# Minibinder variants against an HTH tetR-type domain-containing protein

Target sequence: MDVDERRRTVSEAACRVLARDGLGALSVRNVAAEAGLPPSTVRYTFPTQASVRSHALELVFDATAARVDSVPRDLRGTAYAHAVLLELLPLDEERRIELDVYLGLGTAALTDAELRPFHDRVVDEMRQWCAQILRAVGVPDAAVPYETRRLHALVDGLAMHIVRVDPGGDASWAIDTLDRHVAGIARV

Starting binder: SFRGMTPLQARYFSDLLEMFLTGDASRERRRAFFRSLQENRAALGDEFIRDIYRILFELIFDDVPD

A model of the two together, with the target as the first chain:
């Protein structure tokens, strides 16, 4: 059995275990039994726990990035800012899960050296999106570093309030807060 | 729950697991996966998409048993 065929066999077995018995049953032993393969073969194919965590973190972050990338590049000024900011707020279950991961990563990276570089990249990309918004609304280059830190803090704070203070509630107050903030700094 | 997945749902779930097994899925591949997932929400169903996110959360914060 070649490497690609073994990976498919293991992947299909993992799918069957997960679909039948749920995530708690997804183990090397259970997948091996389902696949008809030795556990050592499945372990060689399956990534380590650290690798699984790393890949899941990258997938979740890239889900956010895919939303931001989907905002039409031809939107102008505050329309672009509004569209990107809506993709960064936890306005549905998927975005709430993305926020929970983001907040959990920030806490875990304080004591886990393996997570610190990933956390730094996530923060940097968040700030790059904030800077893109600021440039779209005409903020001068000299002010972008300050306004980036300010906007990033506001987005993080509002996102946290949406999920913790008013879970399941209408988030229009947070959207209005961001829209008013952007309007106050925009340069036509 | 992923019991009784449609063929389309099974294809997306299999693609997700393959990205984990290869470990070398590019950023572009991952972003395209999520863009396609959202574009096909009507056919995949809201709860299937939410279950993908819940699994990812659990993989980050919960250990997978040996």
């Amino acid at each position: 059995m070649d490497v690609d065929e073994r990976r498919r066999t293991v992947s299909e077995a993992a799918c069957r275990v997960l679909a039948r018995d749920g995530l708690g049953a997804l183990s090397v032993r259970n997948v091996a039994a389902e696949a008809g393969l030795p556990p050592s073969t499945v372990r060689y194919t399956f990534p380590t726990q650290a690798s699984v965590r790393s890949h899941a973190l990258e997938l979740v972050f890239d889900a956010t990035a895919a939303r931001v990338d989907s905002v039409p590049r031809d939107l102008r000024g505050t329309a672009y800012a509004h569209a990107v900011l809506l993709e960064l707020l936890p306005l549905d279950e998927e975005r709430r899960i993305e926020l929970d991961v983001y907040l959990g990563l920030g806490t875990a990276a304080l004591t886990d050296a393996e997570l610190r570089p990933f956390h730094d990249r996530v923060v940097d990309e968040m700030r790059q999106w904030c800077a893109q918004i600021l440039r779209a609304v005409g903020v001068p280059d000299a002010a972008v570093p300050y306004e980036t830190r300010r906007l990033h803090a506001l987005v993080d704070g509002l996102a946290m309030h949406i999920v913790r203070v008013d879970p399941g509630g209408d988030a229009s107050w947070a959207i209005d807060t961001l829209d008013r903030h952007v309007a106050g700094i925009a340069r036509v | 729950s992923f019991r009784g997945m449609t063929p389309l749902q099974a294809r997306y779930f299999s693609d997700l697991l393959e990205m984990f097994l290869t470990g070398d899925a590019s950023r572009e591949r991952r972003r395209a996966f999520f863009r396609s997932l959202q574009e096909n929400r009507a056919a995949l169903g809201d709860e299937f998409i939410r279950d993908i996110y819940r699994i990812l959360f659990e993989l980050i914060f919960d250990d997978v048993p040996d």

All structures and binding outcomes described here were predicted by computation, and none was measured.

## F34K

In the binder's second helix, F34 rested against target L59 and A63. Replacing it with lysine sharply reduced predicted binding, and the starting design remained the current lead. The variant could not be placed on the target with confidence, so its contacts were unknown. A charged amine was probably a poor substitute for an aromatic ring on this nonpolar patch.

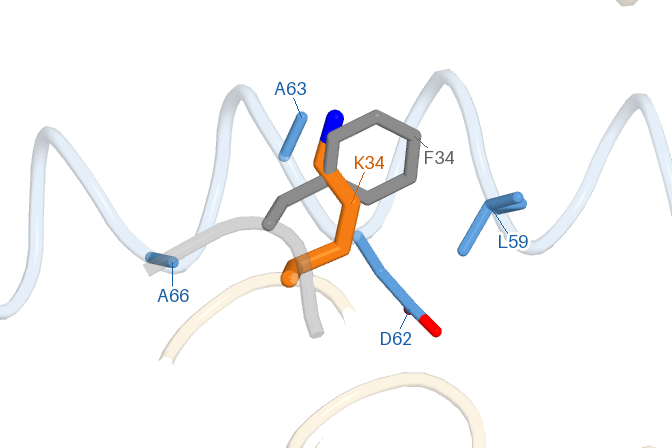
Binder mutation F34K, with the old side chain in gray, the new one in orange, and target L59, D62, A63 and A66 in blue. Here and below, any dashes link polar atoms that lie close in one sampled model; the text follows the consensus of the predictions, so the two can differ.

## L16M and G23S

Binder L16, in the first helix, lay against target L59, while G23 in the following loop made a backbone hydrogen bond to target H55. With methionine and serine in their places, predicted binding was reduced, and neither was kept. M16 only grazed target L59, and S23 stayed near target H55 without the hydrogen bond. Glycine may have allowed a loop shape that serine disfavors, but either mutation could have caused the decline.

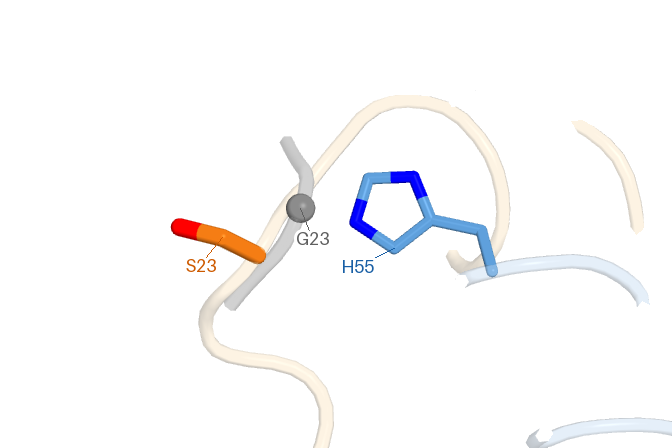
Binder mutation G23S beside target H55.

## F13M

The ring of F13, in the binder's first helix, sat on target C15 and L18. Methionine here improved predicted binding, and this design became the current lead. M13 kept the same partners, while farther along the binder T22 met target R7 and D24 formed a salt bridge with it. Binder F20 gained a backbone hydrogen bond to target H55 but left target A56 and L59. The flexible methionine may have let the helix settle differently while still covering the hydrophobic patch.

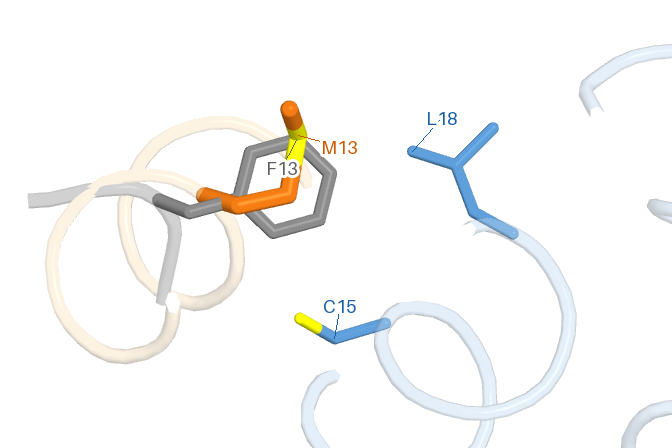
Binder mutation F13M with target C15 and L18.

## R31D and V64L

Binder R31, in the second helix, lay against target D62 and A65 and formed salt bridges with target D62, D69 and E125. V64, in the binder's tail, made a backbone hydrogen bond to target Q49. Changing them to aspartate and leucine greatly reduced predicted binding, and both mutations were dropped.

D31 lost the salt bridges and put a negative charge beside target D62. L64 kept its hydrogen bond and added contacts with target L26, F46 and V52. Charge reversal at an acidic patch was the likelier cause, although it was not tested alone.

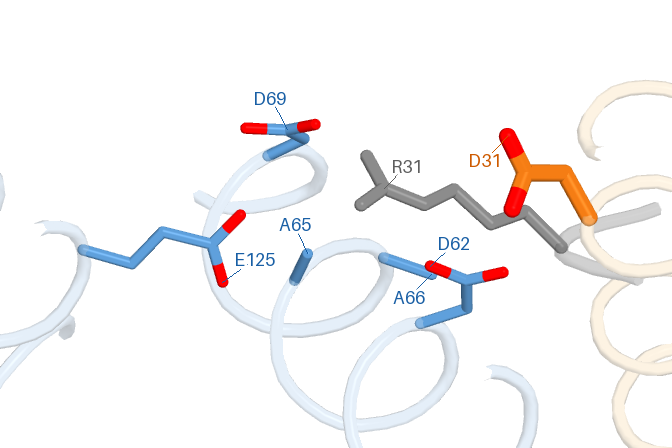
Binder mutation R31D with target D62, A65, A66, D69 and E125.

## S14N

This design put asparagine at S14, a first-helix residue of the binder that only brushed target S11, E12 and C15. Predicted binding was reduced, so serine stayed. N14 pressed more closely against target E12 and C15, which did not by itself explain the loss. One possibility was that the larger amide gave up contact with water without finding a hydrogen-bond partner.

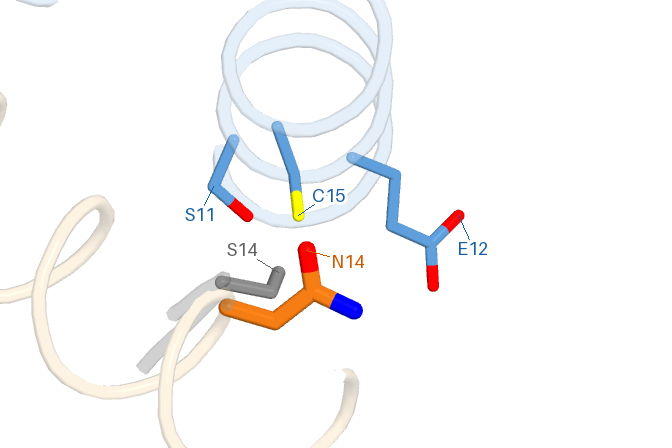
Binder mutation S14N facing target S11, E12 and C15.

## A10M and I60E

In the binder's first helix, A10 scarcely reached target C15, whereas I60 in the third helix nestled against target A56, L57 and V101. Substituting methionine and glutamate left predicted binding about the same, and the current lead was retained.

M10 covered target C15 and A19, but E60 found no lasting partner, and neighboring binder residues lost hydrophobic contacts. The binder's tail gained contacts with target S27 and V28. Gains may have offset losses, so the result did not show that glutamate alone was harmless.

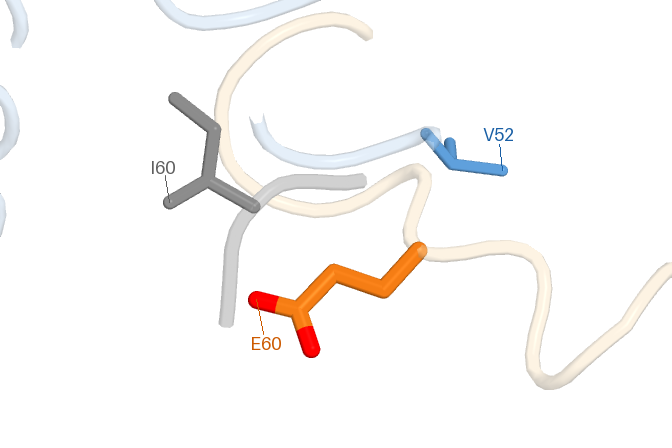
Binder mutation I60E near target V52, with the earlier binder overlaid on the new pose.

## A10S

Binder A10, with its faint contact to target C15, was next changed to serine alone. Predicted binding was essentially unchanged, and the mutation was not carried forward. S10 remained just as peripheral, while binder M5 lost contact with target A19. A small residue at this edge of the interface apparently could be either polar or nonpolar.

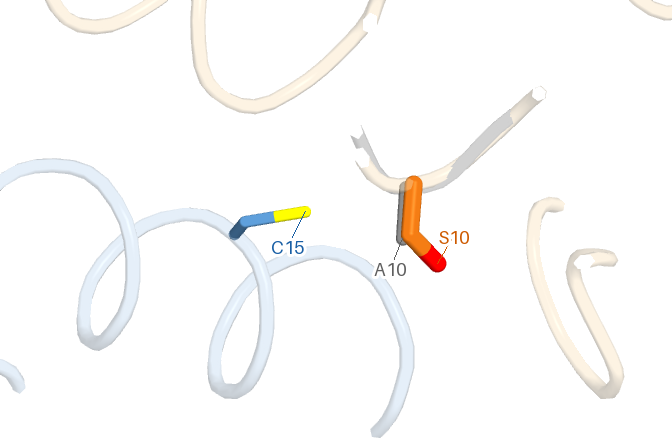
Binder mutation A10S next to target C15.

## D46K

D46, in the binder's third helix, was in marginal contact with target E94. Reversing its charge with lysine made no appreciable difference to predicted binding, so aspartate was kept. K46 had no stable contact with the target. Elsewhere, binder F57 gained target V101, and binder Q38 lost a hydrogen bond to target E94. The lysine probably sat too far away to benefit from its complementary charge.

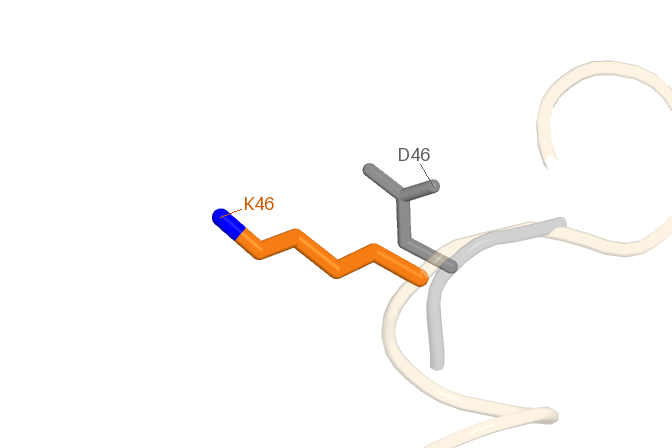
Binder mutation D46K, with no target residue near enough to be drawn.

## L16N and L59F

Binder L16 leaned on target L59, and the binder's own L59, in the third helix, touched target V52. Predicted binding was strongly reduced when they became asparagine and phenylalanine, and the design was set aside.

The binder shifted on the target. N16 made no steady contact, F59 lay against target S27, V28, V31 and V42, and binder M13 and L17 both left target C15. Lost hydrophobicity at binder position 16, extra bulk at position 59, or both may have displaced the helices.

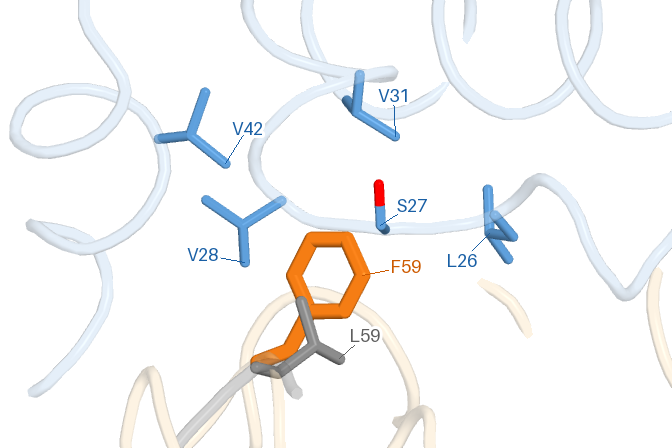
Binder mutation L59F with target L26, S27, V28, V31 and V42, the earlier binder superimposed on the new pose.

## L16F and L59V

The same binder leucines, L16 against target L59 and L59 against target V52, were changed to phenylalanine and valine. This pair improved predicted binding, and both mutations joined F13M in the current lead.

F16 only skimmed target L59, while V59 touched target V52 and A56. Binder F20 regained target A56 and L59, although some contacts disappeared, including the salt bridge from binder R31 to target D69. The compact valine may have fitted this surface better, but its contribution could not be separated from that of F16.

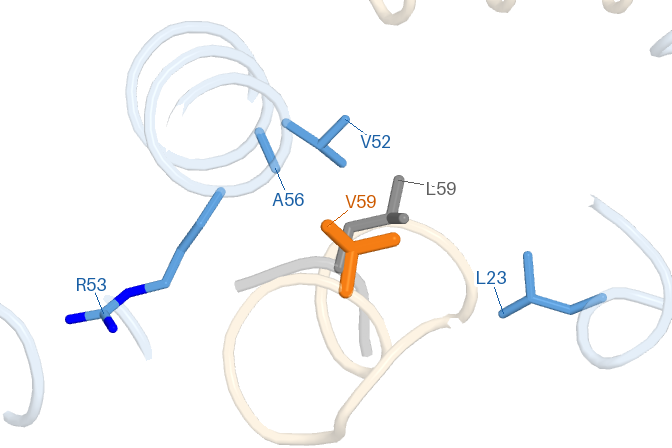
Binder mutation L59V among target L23, V52, R53 and A56.

## Y53N

Y53, in the binder's third helix, lay against target A63, E94, I97 and E98 and hydrogen-bonded to target R67 and E98. Asparagine here reduced predicted binding by a wide margin, so tyrosine was retained. N53 touched target I97 and bonded to the backbone of target E94, but the other interactions were gone. The short amide probably could not replace a residue that offered both a broad ring and a far-reaching hydroxyl.

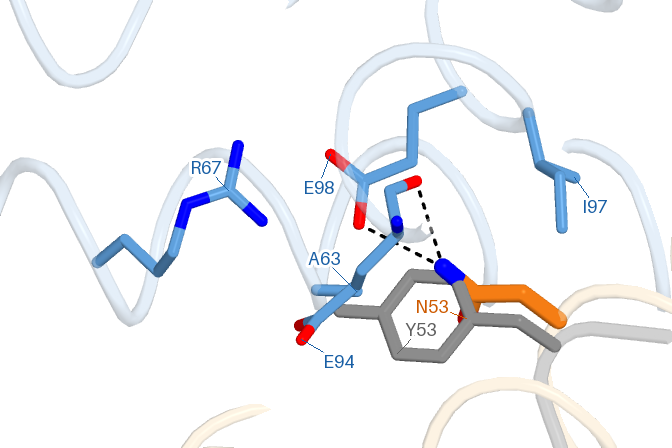
Binder mutation Y53N with target A63, R67, E94, I97 and E98.

## S14A

Binder S14, still in light contact with target S11, E12 and C15, was trimmed to alanine. Predicted binding held roughly level, and the current lead stood. A14 remained loosely beside target S11 and C15, suggesting that the serine hydroxyl contributed little. Taken with S14N, this pointed to a preference for a small side chain.

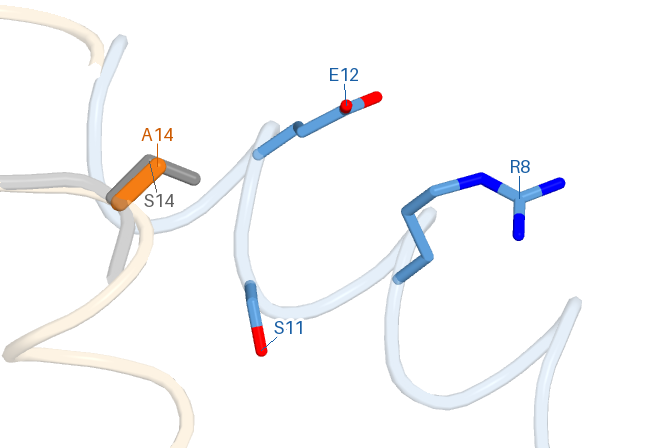
Binder mutation S14A near target R8, S11 and E12.

## D63K

In the binder's tail, D63 had only a glancing contact with target Q49. With lysine there, predicted binding was about unchanged, and the mutation was not adopted. K63 had no persistent partner on the target, and binder F57 lost contact with target D100. The position was probably exposed enough to solvent to accept either charge.

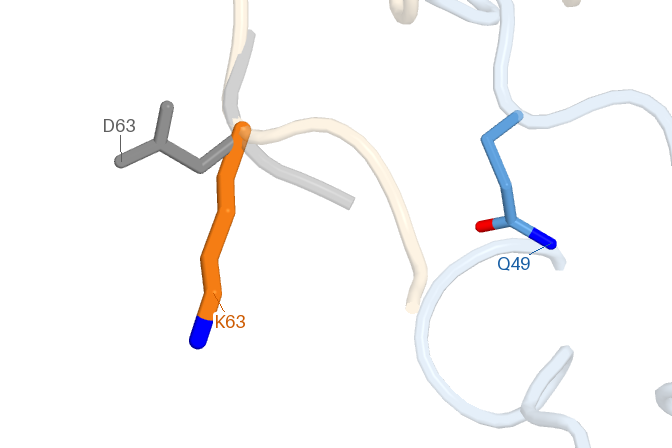
Binder mutation D63K alongside target Q49.

## S14A and L21F

This design combined alanine at the lightly engaged binder S14 with phenylalanine at L21, which met target F46 and P47 from near the end of the first helix. The combination reduced predicted binding and was discarded.

A14 again stayed peripheral. F21 contacted target L26 and F46, and binder R3 lost its hydrogen bond to the backbone of target R20. Because S14A alone had been neutral, L21F was the likely cause, perhaps because its ring fitted less well than leucine.

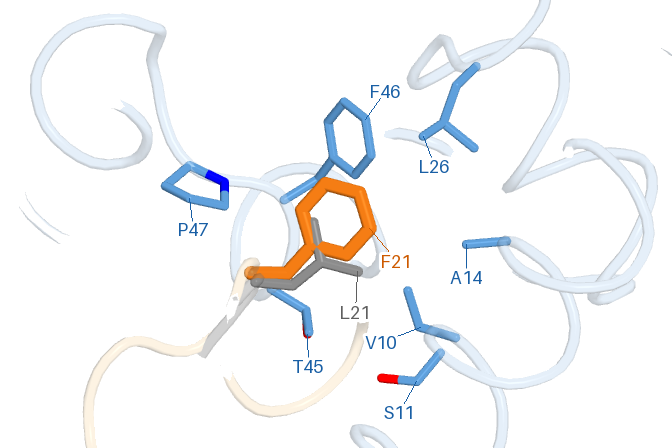
Binder mutation L21F with surrounding target residues, including L26, T45, F46 and P47.

## F20L

F20, in the binder's first helix, covered target V52, A56 and L59 and made a backbone hydrogen bond to target H55. Predicted binding was improved by leucine, making this design the current lead. L20 preserved those interactions and also settled against target H55. Binder E18 gained contact with target S11, while binder L21 lost target P47. The smaller, branched side chain may have followed the target helix more closely than a flat ring.

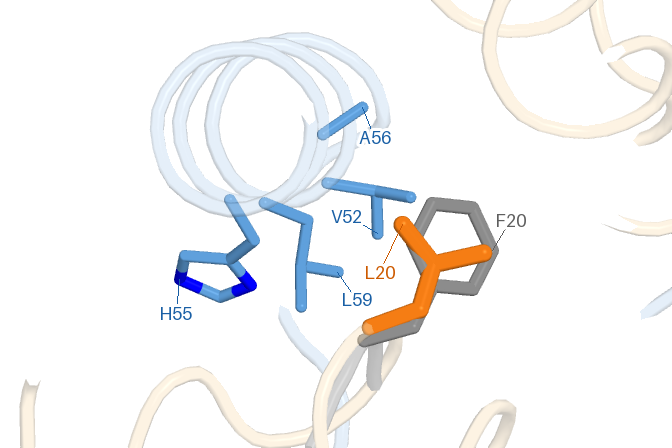
Binder mutation F20L against target V52, H55, A56 and L59.

## F2D and F34Y

F2, in the binder's N-terminal loop, touched target L18, and binder F34 lay on target L59 and A63. Exchanging them for aspartate and tyrosine reduced predicted binding, so both phenylalanines stayed.

D2 no longer held on to the target. Y34 kept the old contacts, added target D62 and hydrogen-bonded to the backbone of target L59, but binder Y53 lost its bond to target R67. The cost could have come from uncovering target L18, from accommodating the new hydroxyl, or from both.

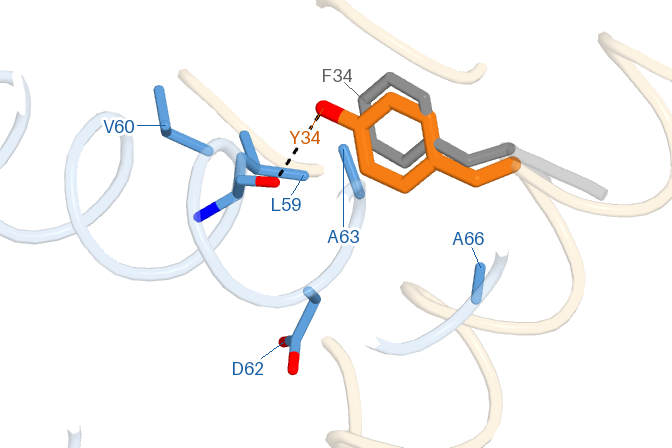
Binder mutation F34Y with target L59, V60, D62, A63 and A66.

## F13M, L16F, F20L and L59V together

The best design overall carried these four mutations, and its predicted binding was greatly improved over the start.

Final binder: SFRGMTPLQARYMSDFLEMLLTGDASRERRRAFFRSLQENRAALGDEFIRDIYRILFEVIFDDVPD

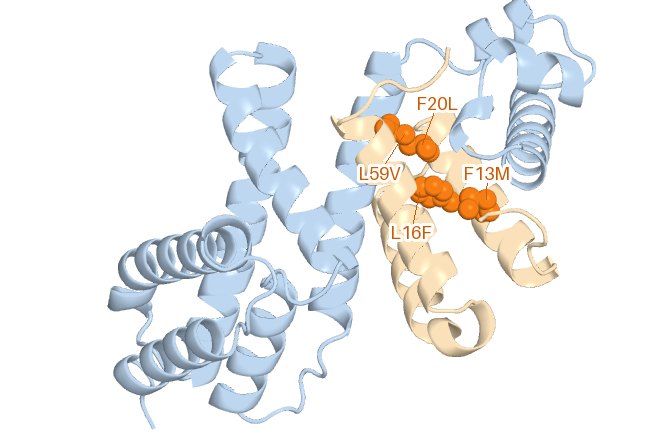
The whole final complex, with the target in pale blue, the binder in pale orange and the side chains that differ from the start as orange spheres.

## What this target wants from a binder

The predictions favored a hydrophobic face with carefully sized side chains. Methionine did better than phenylalanine at binder position 13, against target C15 and L18, as did leucine at position 20, against target V52, H55, A56 and L59. Leucine also appeared preferable at binder position 21, and binder F16 and V59 were favored as a pair. Aromatic residues were favored at binder F34, over target L59 and A63, and at binder Y53, which hydrogen-bonded to target R67 and E98.

Around this core, the modelled interface matched the target's acids with arginines: binder R30 and R31 at the patch formed by target E58, D62 and E125, binder R41 at target E94, and binder R54 at target E93. Binder G23 supplied a backbone bond to target H55. Small residues suited binder position 14, while charge reversal at binder positions 46 and 63 mattered little.

The predictions argued most directly against lysine at binder position 34 and asparagine at 53, and less strongly against asparagine at 14. An acid at binder position 31, a polar residue at 16 and a bulky ring at 59 also looked best avoided, though each was seen only alongside another mutation.